Designing a minibinder against an organic solvent tolerance-like domain

Our target was an organic solvent tolerance-like N-terminal domain-containing protein from Alphaproteobacteria, and the sequence used may be just one domain of it.

Target sequence: MKQKILLLCLLSSSLVIAKVPPPLRVTADEMTYNDKTKISVAQGKAVATFSNSDGKQILQADSMTAHHNDDDVNGVDALFAKSTTNVPVLFHSPALTATATTCRYDGKTHNIFCSGCVKVTDLKKKDTITGDTATINIQTKMYRVNSIGDNLSEAILHTGPTAHNP

The site was a surface of beta strands and neighbouring loops, mixing hydrophobic, polar and charged side chains. Against it lay a helical minibinder of 86 residues.

Starting design: SAREALRRFVRSVVREAEENPNEDFNEDLDAELLEAEDEEDLVRIYLRLRKGGEFLEAVFVAQILLDLAKDDETASAVLERLRAAQ

Structure prediction before any mutation:
């Protein structure tokens, strides 16, 4: 069951398309595609690799679902990542890691929005901040961790402040 | 236009997801999304997700609904169903 997402991820093999490579590559144990809704499902050890030119920004989860753009076969409008085990969704970049229960990537804004037991670690400063939600922009590399309702965000700082948007 | 109204509805769903805890229910959403054939199926999935507090999943489905509802007639029908359930 590996053909449908691979076919879509490998559009360069099937179509004459724009020269810009896809911004996102997904691998998993199984991939299935629904052409009626333009949804791909990557099931099992799902890994999404963003941008090939800017180093390794990676999202890992038990499963991922991608919504493809109708008019641009190279476009992914949204990616949803969810873990159904004790292993959380993991975002990893050279600058930070983030873990959460679920994360959603928005292809138009380049934001990754994560929810559920969020922990973000700055890898250079080794600062850690926790909260209910986080937004990470993969282009600007800015991030924000928030609380919901009466919950409080917590930062464990070593040498400097981590920005926190209440 | 109905499509613009549906787009505004989707933005409100995004705000709801950002303002509320996201529930982590054990469900077979992937199978439902792979088997979905039309807007009616996706509306039913959306409403179940929202009722169950799976707001991020609901955003994802709502955005697909917006893309599938390419004309104002379809968007109006989708929006009517979404609002009637609220």
């Amino acid at each position: 069951m590996k053909q449908k997402i691979l076919l879509l991820c490998l559009l360069s093999s099937s179509l004459v398309i724009a020269k810009v490579p896809p911004p996102l590559r997904v691998t998993a144990d199984e991939m299935t595609y629904n052409d009626k809704t333009k949804i791909s499902v990557a099931q099992g050890k799902a890994v999404a690799t963003f941008s090939n030119s800017d180093g390794k920004q990676i999202l890992q989860a038990d499963s991922m679902t991608a919504h493809h753009n109708d008019d641009d076969v190279n476009g992914v409008d949204a990616l949803f990542a969810k873990s159904t085990t004790n292993v959380p969704v993991l975002f990893h970049s050279p600058a930070l890691t983030a873990t959460a229960t679920t994360c959603r990537y928005d292809g138009k804004t380049h934001n990754i929005f994560c929810s559920g037991c969020v922990k973000v670690t700055d890898l250079k400063k080794k600062d850690t901040i926790t909260g209910d939600t986080a937004t990470i922009n993969i282009q600007t590399k800015m991030y924000r961790v928030n609380s919901i309702g009466d919950n409080l965000s917590e930062a464990i700082l070593h040498t400097g402040p981590t920005a926190h948007n209440p | 236009s109905a499509r613009e109204a549906l787009r505004r509805f989707v933005r409100s769903v995004v705000r709801e997801a950002e303002e509320n805890p996201n529930e982590d229910f054990n469900e077979d959403l992937d199978a439902e999304l792979l088997e979905a054939e039309d807007e009616e199926d996706l509306v039913r999935i959306y409403l179940r997700l929202r009722k169950g507090g799976e707001f991020l999943e609901a955003v994802f489905v709502a955005q697909i609904l917006l893309d599938l509802a390419k004309d104002d007639e379809t968007a109006s029908a989708v929006l009517e169903r979404l609002r009637a359930a609220q």

Every structure and outcome here was computed, and none was measured in a laboratory.

At the start, the binder's second helix lay near the target's Thr32, Ile39 and Val41. Its fourth helix covered the target's Thr65, His67, Phe80 and Phe113. Each candidate was compared with the parent, meaning the best design up to that point.

1. We began with N26F, in a binder loop where Asn26 had no lasting contact with the target. The candidate ranked better and became the parent. Phe26 only grazed the target's Lys82, but salt bridges appeared from binder Glu18 to target Arg104 and from binder Asp67 to target Lys108, while contacts with target Thr101 and Thr37 were lost. The effect may have been indirect, through the way the loop settled.

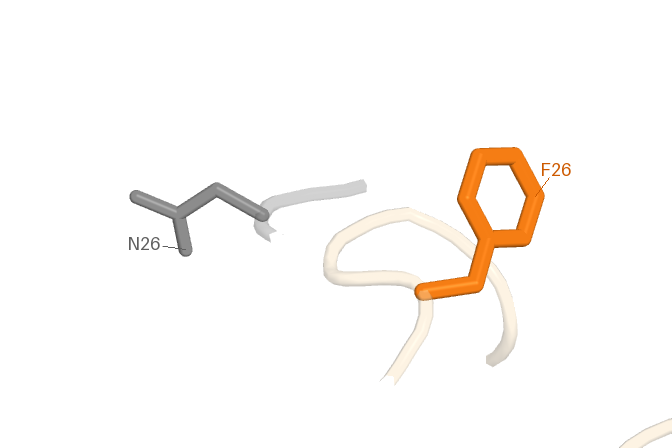
N26F, with the old binder overlaid on the new pose, the old side chain gray and the new one orange; target residues, blue in these close-ups, are too distant to appear here. Throughout, dashed lines are the polar contacts of just the one model drawn; only those that persist from model to model count as bonds in the text.

2. Next came F60Q, on the fourth helix, where Phe60 rested against the target's Thr65, Ala66, His67, Ala78, Leu79 and Phe80. The substitution was predicted to impair binding, and the parent stayed. Gln60 reached only Thr65 and Phe80. A flexible, polar side chain probably covered this patch less well than a broad aromatic ring.

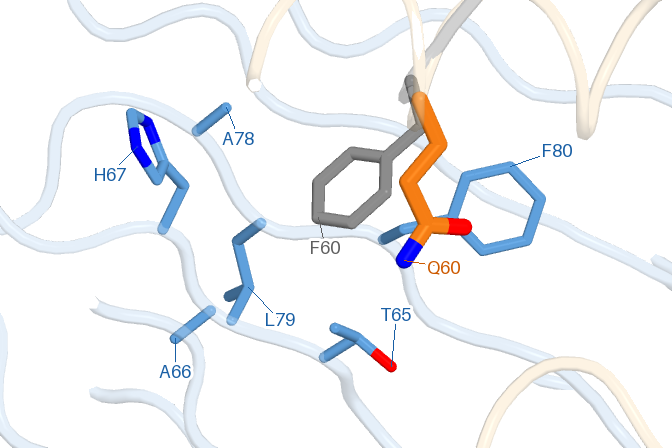
F60Q beside target Thr65, Ala66, His67, Ala78, Leu79 and Phe80.

3. F60I replaced the same ring, spread over the same patch, with a branched aliphatic side chain. This candidate ranked far worse and was set aside. Ile60 touched only the target's Phe80. Taken with the glutamine result, this suggested that the position needed the reach and flat shape of phenylalanine, and that hydrophobicity alone was not enough.

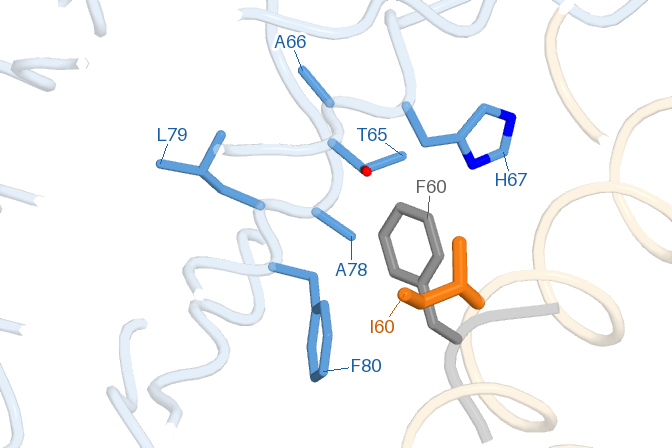
F60I with target Thr65, Ala66, His67, Ala78, Leu79 and Phe80.

4. Nearby on that helix, E57L changed a glutamate that leaned on the target's Phe80. By the model, the candidate was less likely to bind, so Glu57 stayed. Leu57 still met Phe80, but binder Asp30 lost its hydrogen bond to target Ser63. The glutamate's charge may have mattered, although no salt bridge of its own showed why.

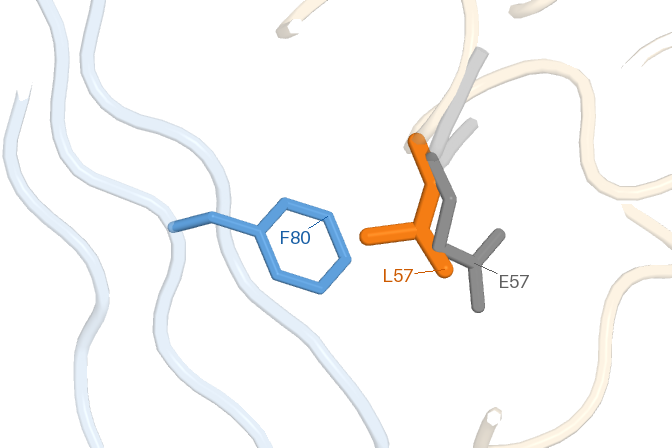
E57L next to target Phe80.

5. E18K reversed a charge on the first helix, where Glu18 formed a salt bridge with the target's Arg104 and touched Phe113. The result was a poorer predicted binder, which was dropped. Lys18 kept the Phe113 contact but lost the bridge, and binder Val59 came away from Arg104 as well. Placing a positive charge beside that arginine was the likely cost.

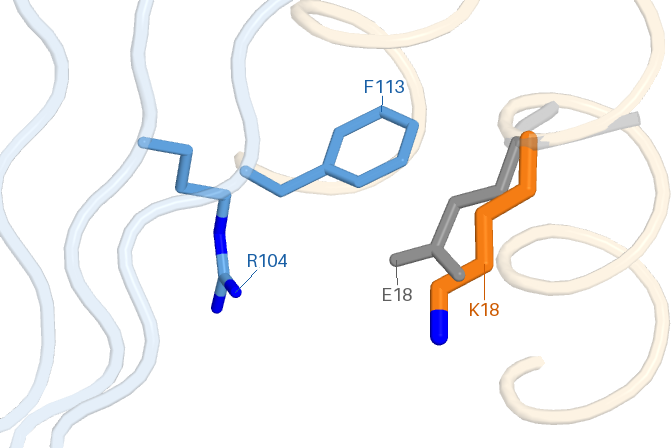
E18K with target Arg104 and Phe113.

6. This candidate combined E18R with L33I. Glu18 again began beside the target's Arg104 and Phe113, while Leu33, on the second helix, touched target Ile39 and made a backbone hydrogen bond to Asn34. The pair ranked far worse and was not kept. The binder shifted: Arg18 paired with target Asp132 instead, and Ile33 only brushed Ile39 and Thr65. Losing the Arg104 bridge plausibly hurt again, but the two substitutions could not be judged separately.

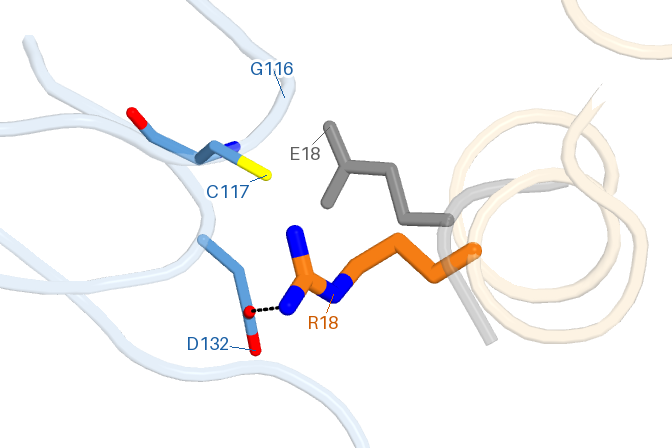
E18R, with the old binder overlaid on the new pose, near target Gly116, Cys117 and Asp132.

7. R83K altered the fifth helix, where Arg83 made no persistent target contact. The ranking was essentially unchanged, and the parent stood. Lys83 also stayed clear of the target, as one might expect of a conservative swap away from the interface.

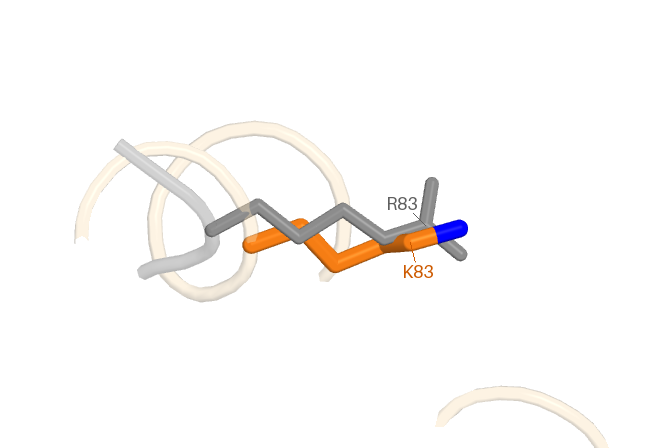
R83K, with no target residue near enough to show.

8. D30E and K70R arrived together. Asp30, on the second helix, touched the target's Val41, hydrogen-bonded to Ser63 and Thr65, and formed a salt bridge with Lys82; the binder's loop residue Lys70 paired with target Asp70. The candidate was a better predicted binder, and both substitutions were carried forward. Glu30 retained all but the Thr65 bond, while Arg70 kept the salt bridge and also lay against Asp70. Longer side chains of the same charge may have fitted more comfortably, though neither could be credited alone.

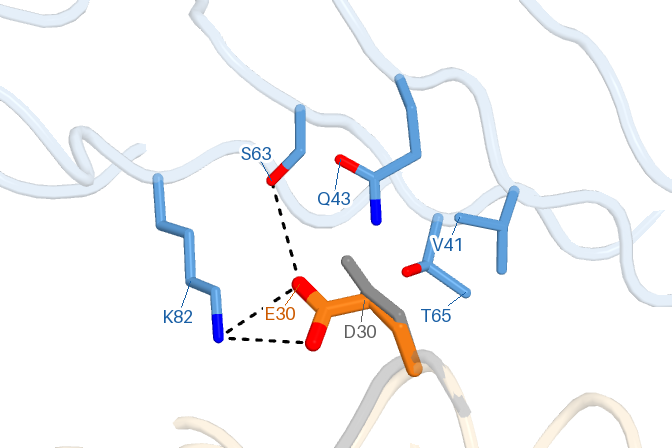
D30E among target Val41, Gln43, Ser63, Thr65 and Lys82.

9. E54F changed a binder loop residue, Glu54, that had no regular partner on the target. The model made this candidate more likely to bind, and it became the parent. Phe54 had no such partner either. Elsewhere, binder Leu29 gained contact with target Phe80, and binder Gln63 hydrogen-bonded to target Arg104. The ring may have adjusted the binder's own packing, but its contacts did not explain the gain.

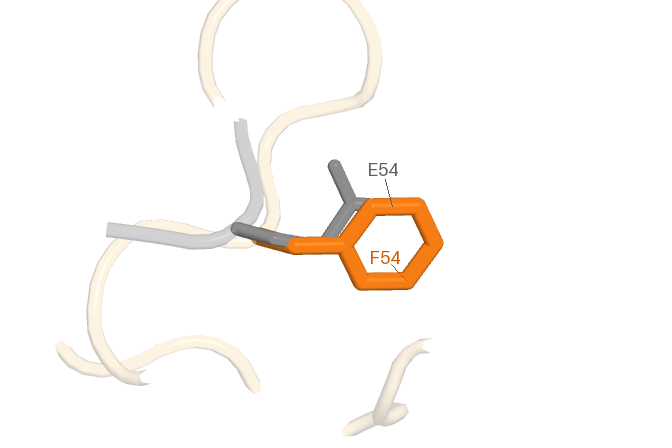
E54F, with no target residue within drawing distance.

10. With E57K we returned to the glutamate resting on the target's Phe80. Binding was predicted to be greatly impaired, and the substitution was rejected. Lys57 still touched Phe80, but binder Leu29 lost that contact, and the loop around binder Phe25 changed its partners. Since both leucine and lysine had preserved the direct contact, the negative charge was probably what counted.

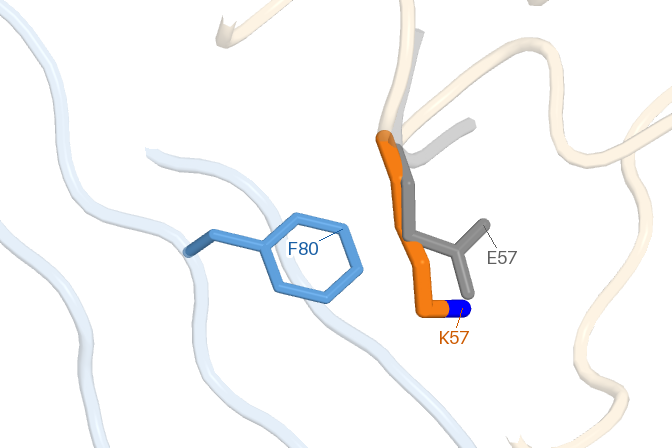
E57K next to target Phe80.

11. E30V and L34A shortened two side chains on the second helix. Glu30 had engaged the target's Val41, Ser63 and Lys82, while Leu34 had touched Thr32 and Val41 and made a backbone hydrogen bond to Asn34. This candidate ranked far below the parent and went no further. Val30 met only Val41 and Gln43, Ala34 only Val41, and binder Glu37 lost its salt bridge to target Lys36. Both polar anchoring and hydrophobic cover had gone, and either could have contributed.

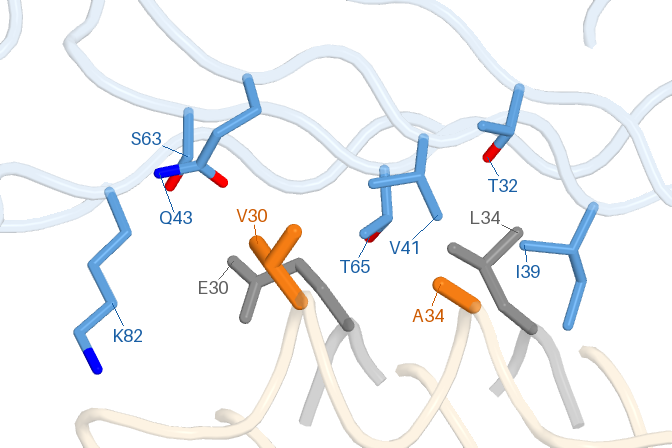
E30V and L34A with target Thr32, Ile39, Val41, Gln43, Ser63, Thr65 and Lys82.

12. L33M replaced the leucine lying against the target's Ile39. It was predicted to improve binding and was adopted. Met33 reached both Ile39 and Thr65, and the backbone of binder Glu27 gained a hydrogen bond to target Lys82, although the fourth helix gave up some contacts. A longer, unbranched side chain seemed to span this spot more easily.

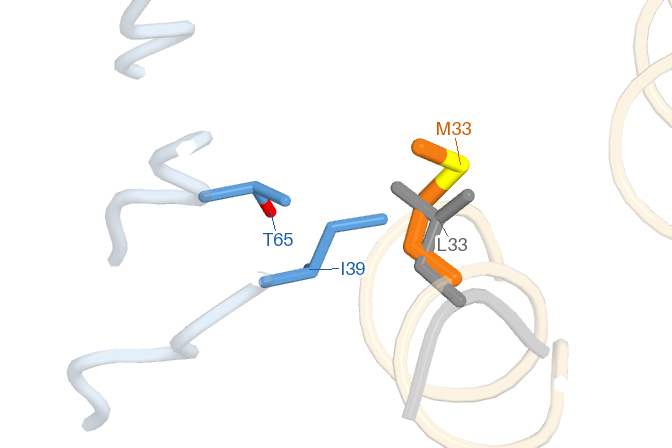
L33M beside target Ile39 and Thr65.

13. D28H changed a binder loop aspartate that only skimmed the target's Lys82. It ranked about level with the parent, which was retained. His28 made no consistent contact, and the backbone bond from binder Glu27 to Lys82 disappeared. Apparently neither interaction was essential.

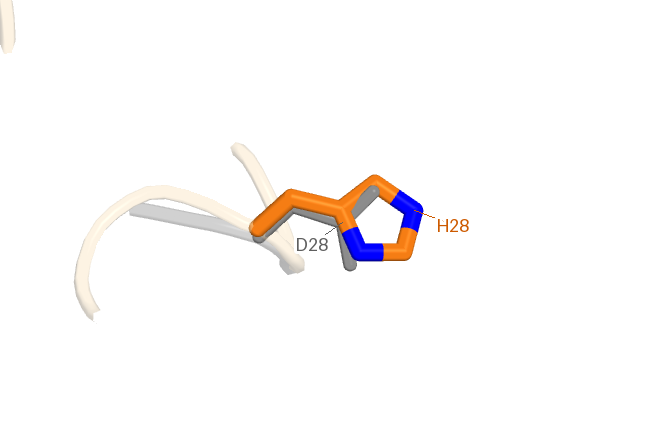
D28H, with no target residue close enough to appear.

14. E30K reversed the charge of Glu30, which lay against the target's Val41, hydrogen-bonded to Ser63 and formed a salt bridge with Lys82. The candidate was a much poorer predicted binder and was discarded. Lys30 still touched Val41 and Ser63 and found a hydrogen bond to Gln43, but the Ser63 bond and the bridge were gone. This single substitution supported the inference that Lys82 favored an acidic partner here.

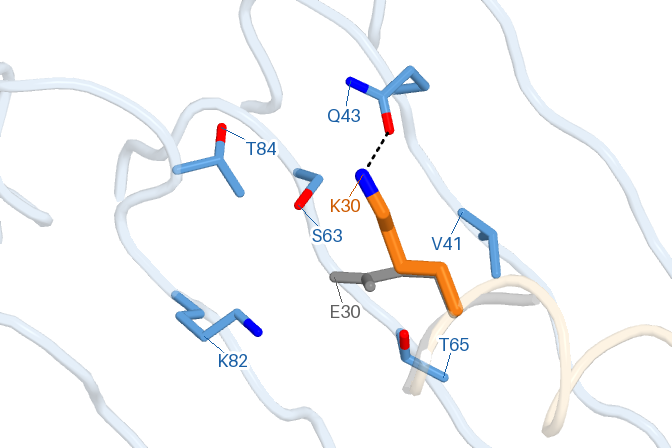
E30K among target Val41, Gln43, Ser63, Thr65, Lys82 and Thr84.

15. E19K reversed a charge on the first helix, where Glu19 had only a glancing contact with the target's Ile148. Predicted binding hardly moved, and the parent remained. Lys19 brushed Ile148 in the same way. Unlike its neighbour Glu18, this residue had no salt bridge to lose, which probably explained the tolerance.

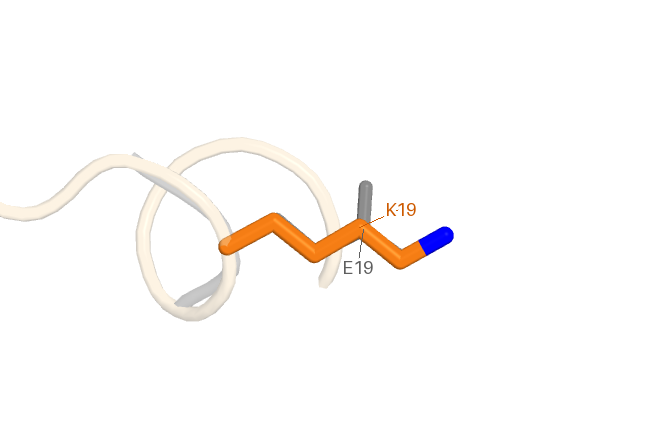
E19K, with no target residue near enough to be drawn.

The best design overall was candidate 12, carrying N26F, D30E, L33M, E54F and K70R. It ranked far better than the start, and its interface was predicted with confidence.

Final design: SAREALRRFVRSVVREAEENPNEDFFEDLEAEMLEAEDEEDLVRIYLRLRKGGFFLEAVFVAQILLDLARDDETASAVLERLRAAQ

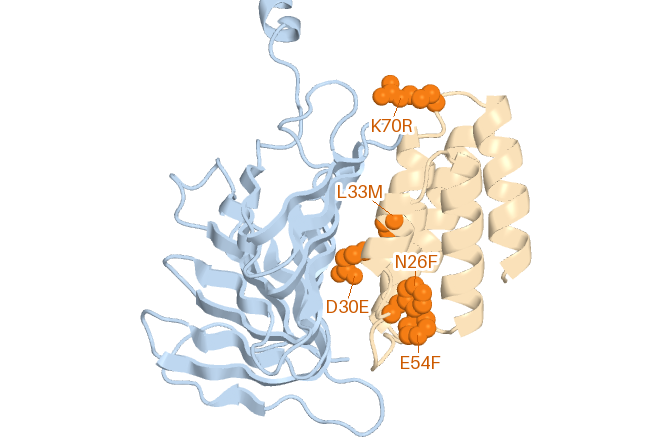
The whole final complex, with the target pale blue, the binder pale orange and the side chains that differ from the start as orange spheres.

So what did this target want from a binder? The predictions favored a broad aromatic ring at binder position 60, over the target's Thr65, Ala78, Leu79 and Phe80, and methionine at 33, spanning Ile39 and Thr65. They favored acidic side chains at binder positions 18 and 30, facing target Arg104 and Lys82, and glutamate at 57, beside Phe80. Binder Leu34, against target Thr32 and Val41, and binder Arg70, opposite target Asp70, also belonged to the preferred interface, though neither was tested alone. Phenylalanines at binder positions 26 and 54 helped, apparently indirectly, while 19, 28 and 83 tolerated the substitutions tried. What the predictions argued against was a positive charge at 18, 30 or 57, leucine at 57, and a smaller, non-aromatic side chain at 60.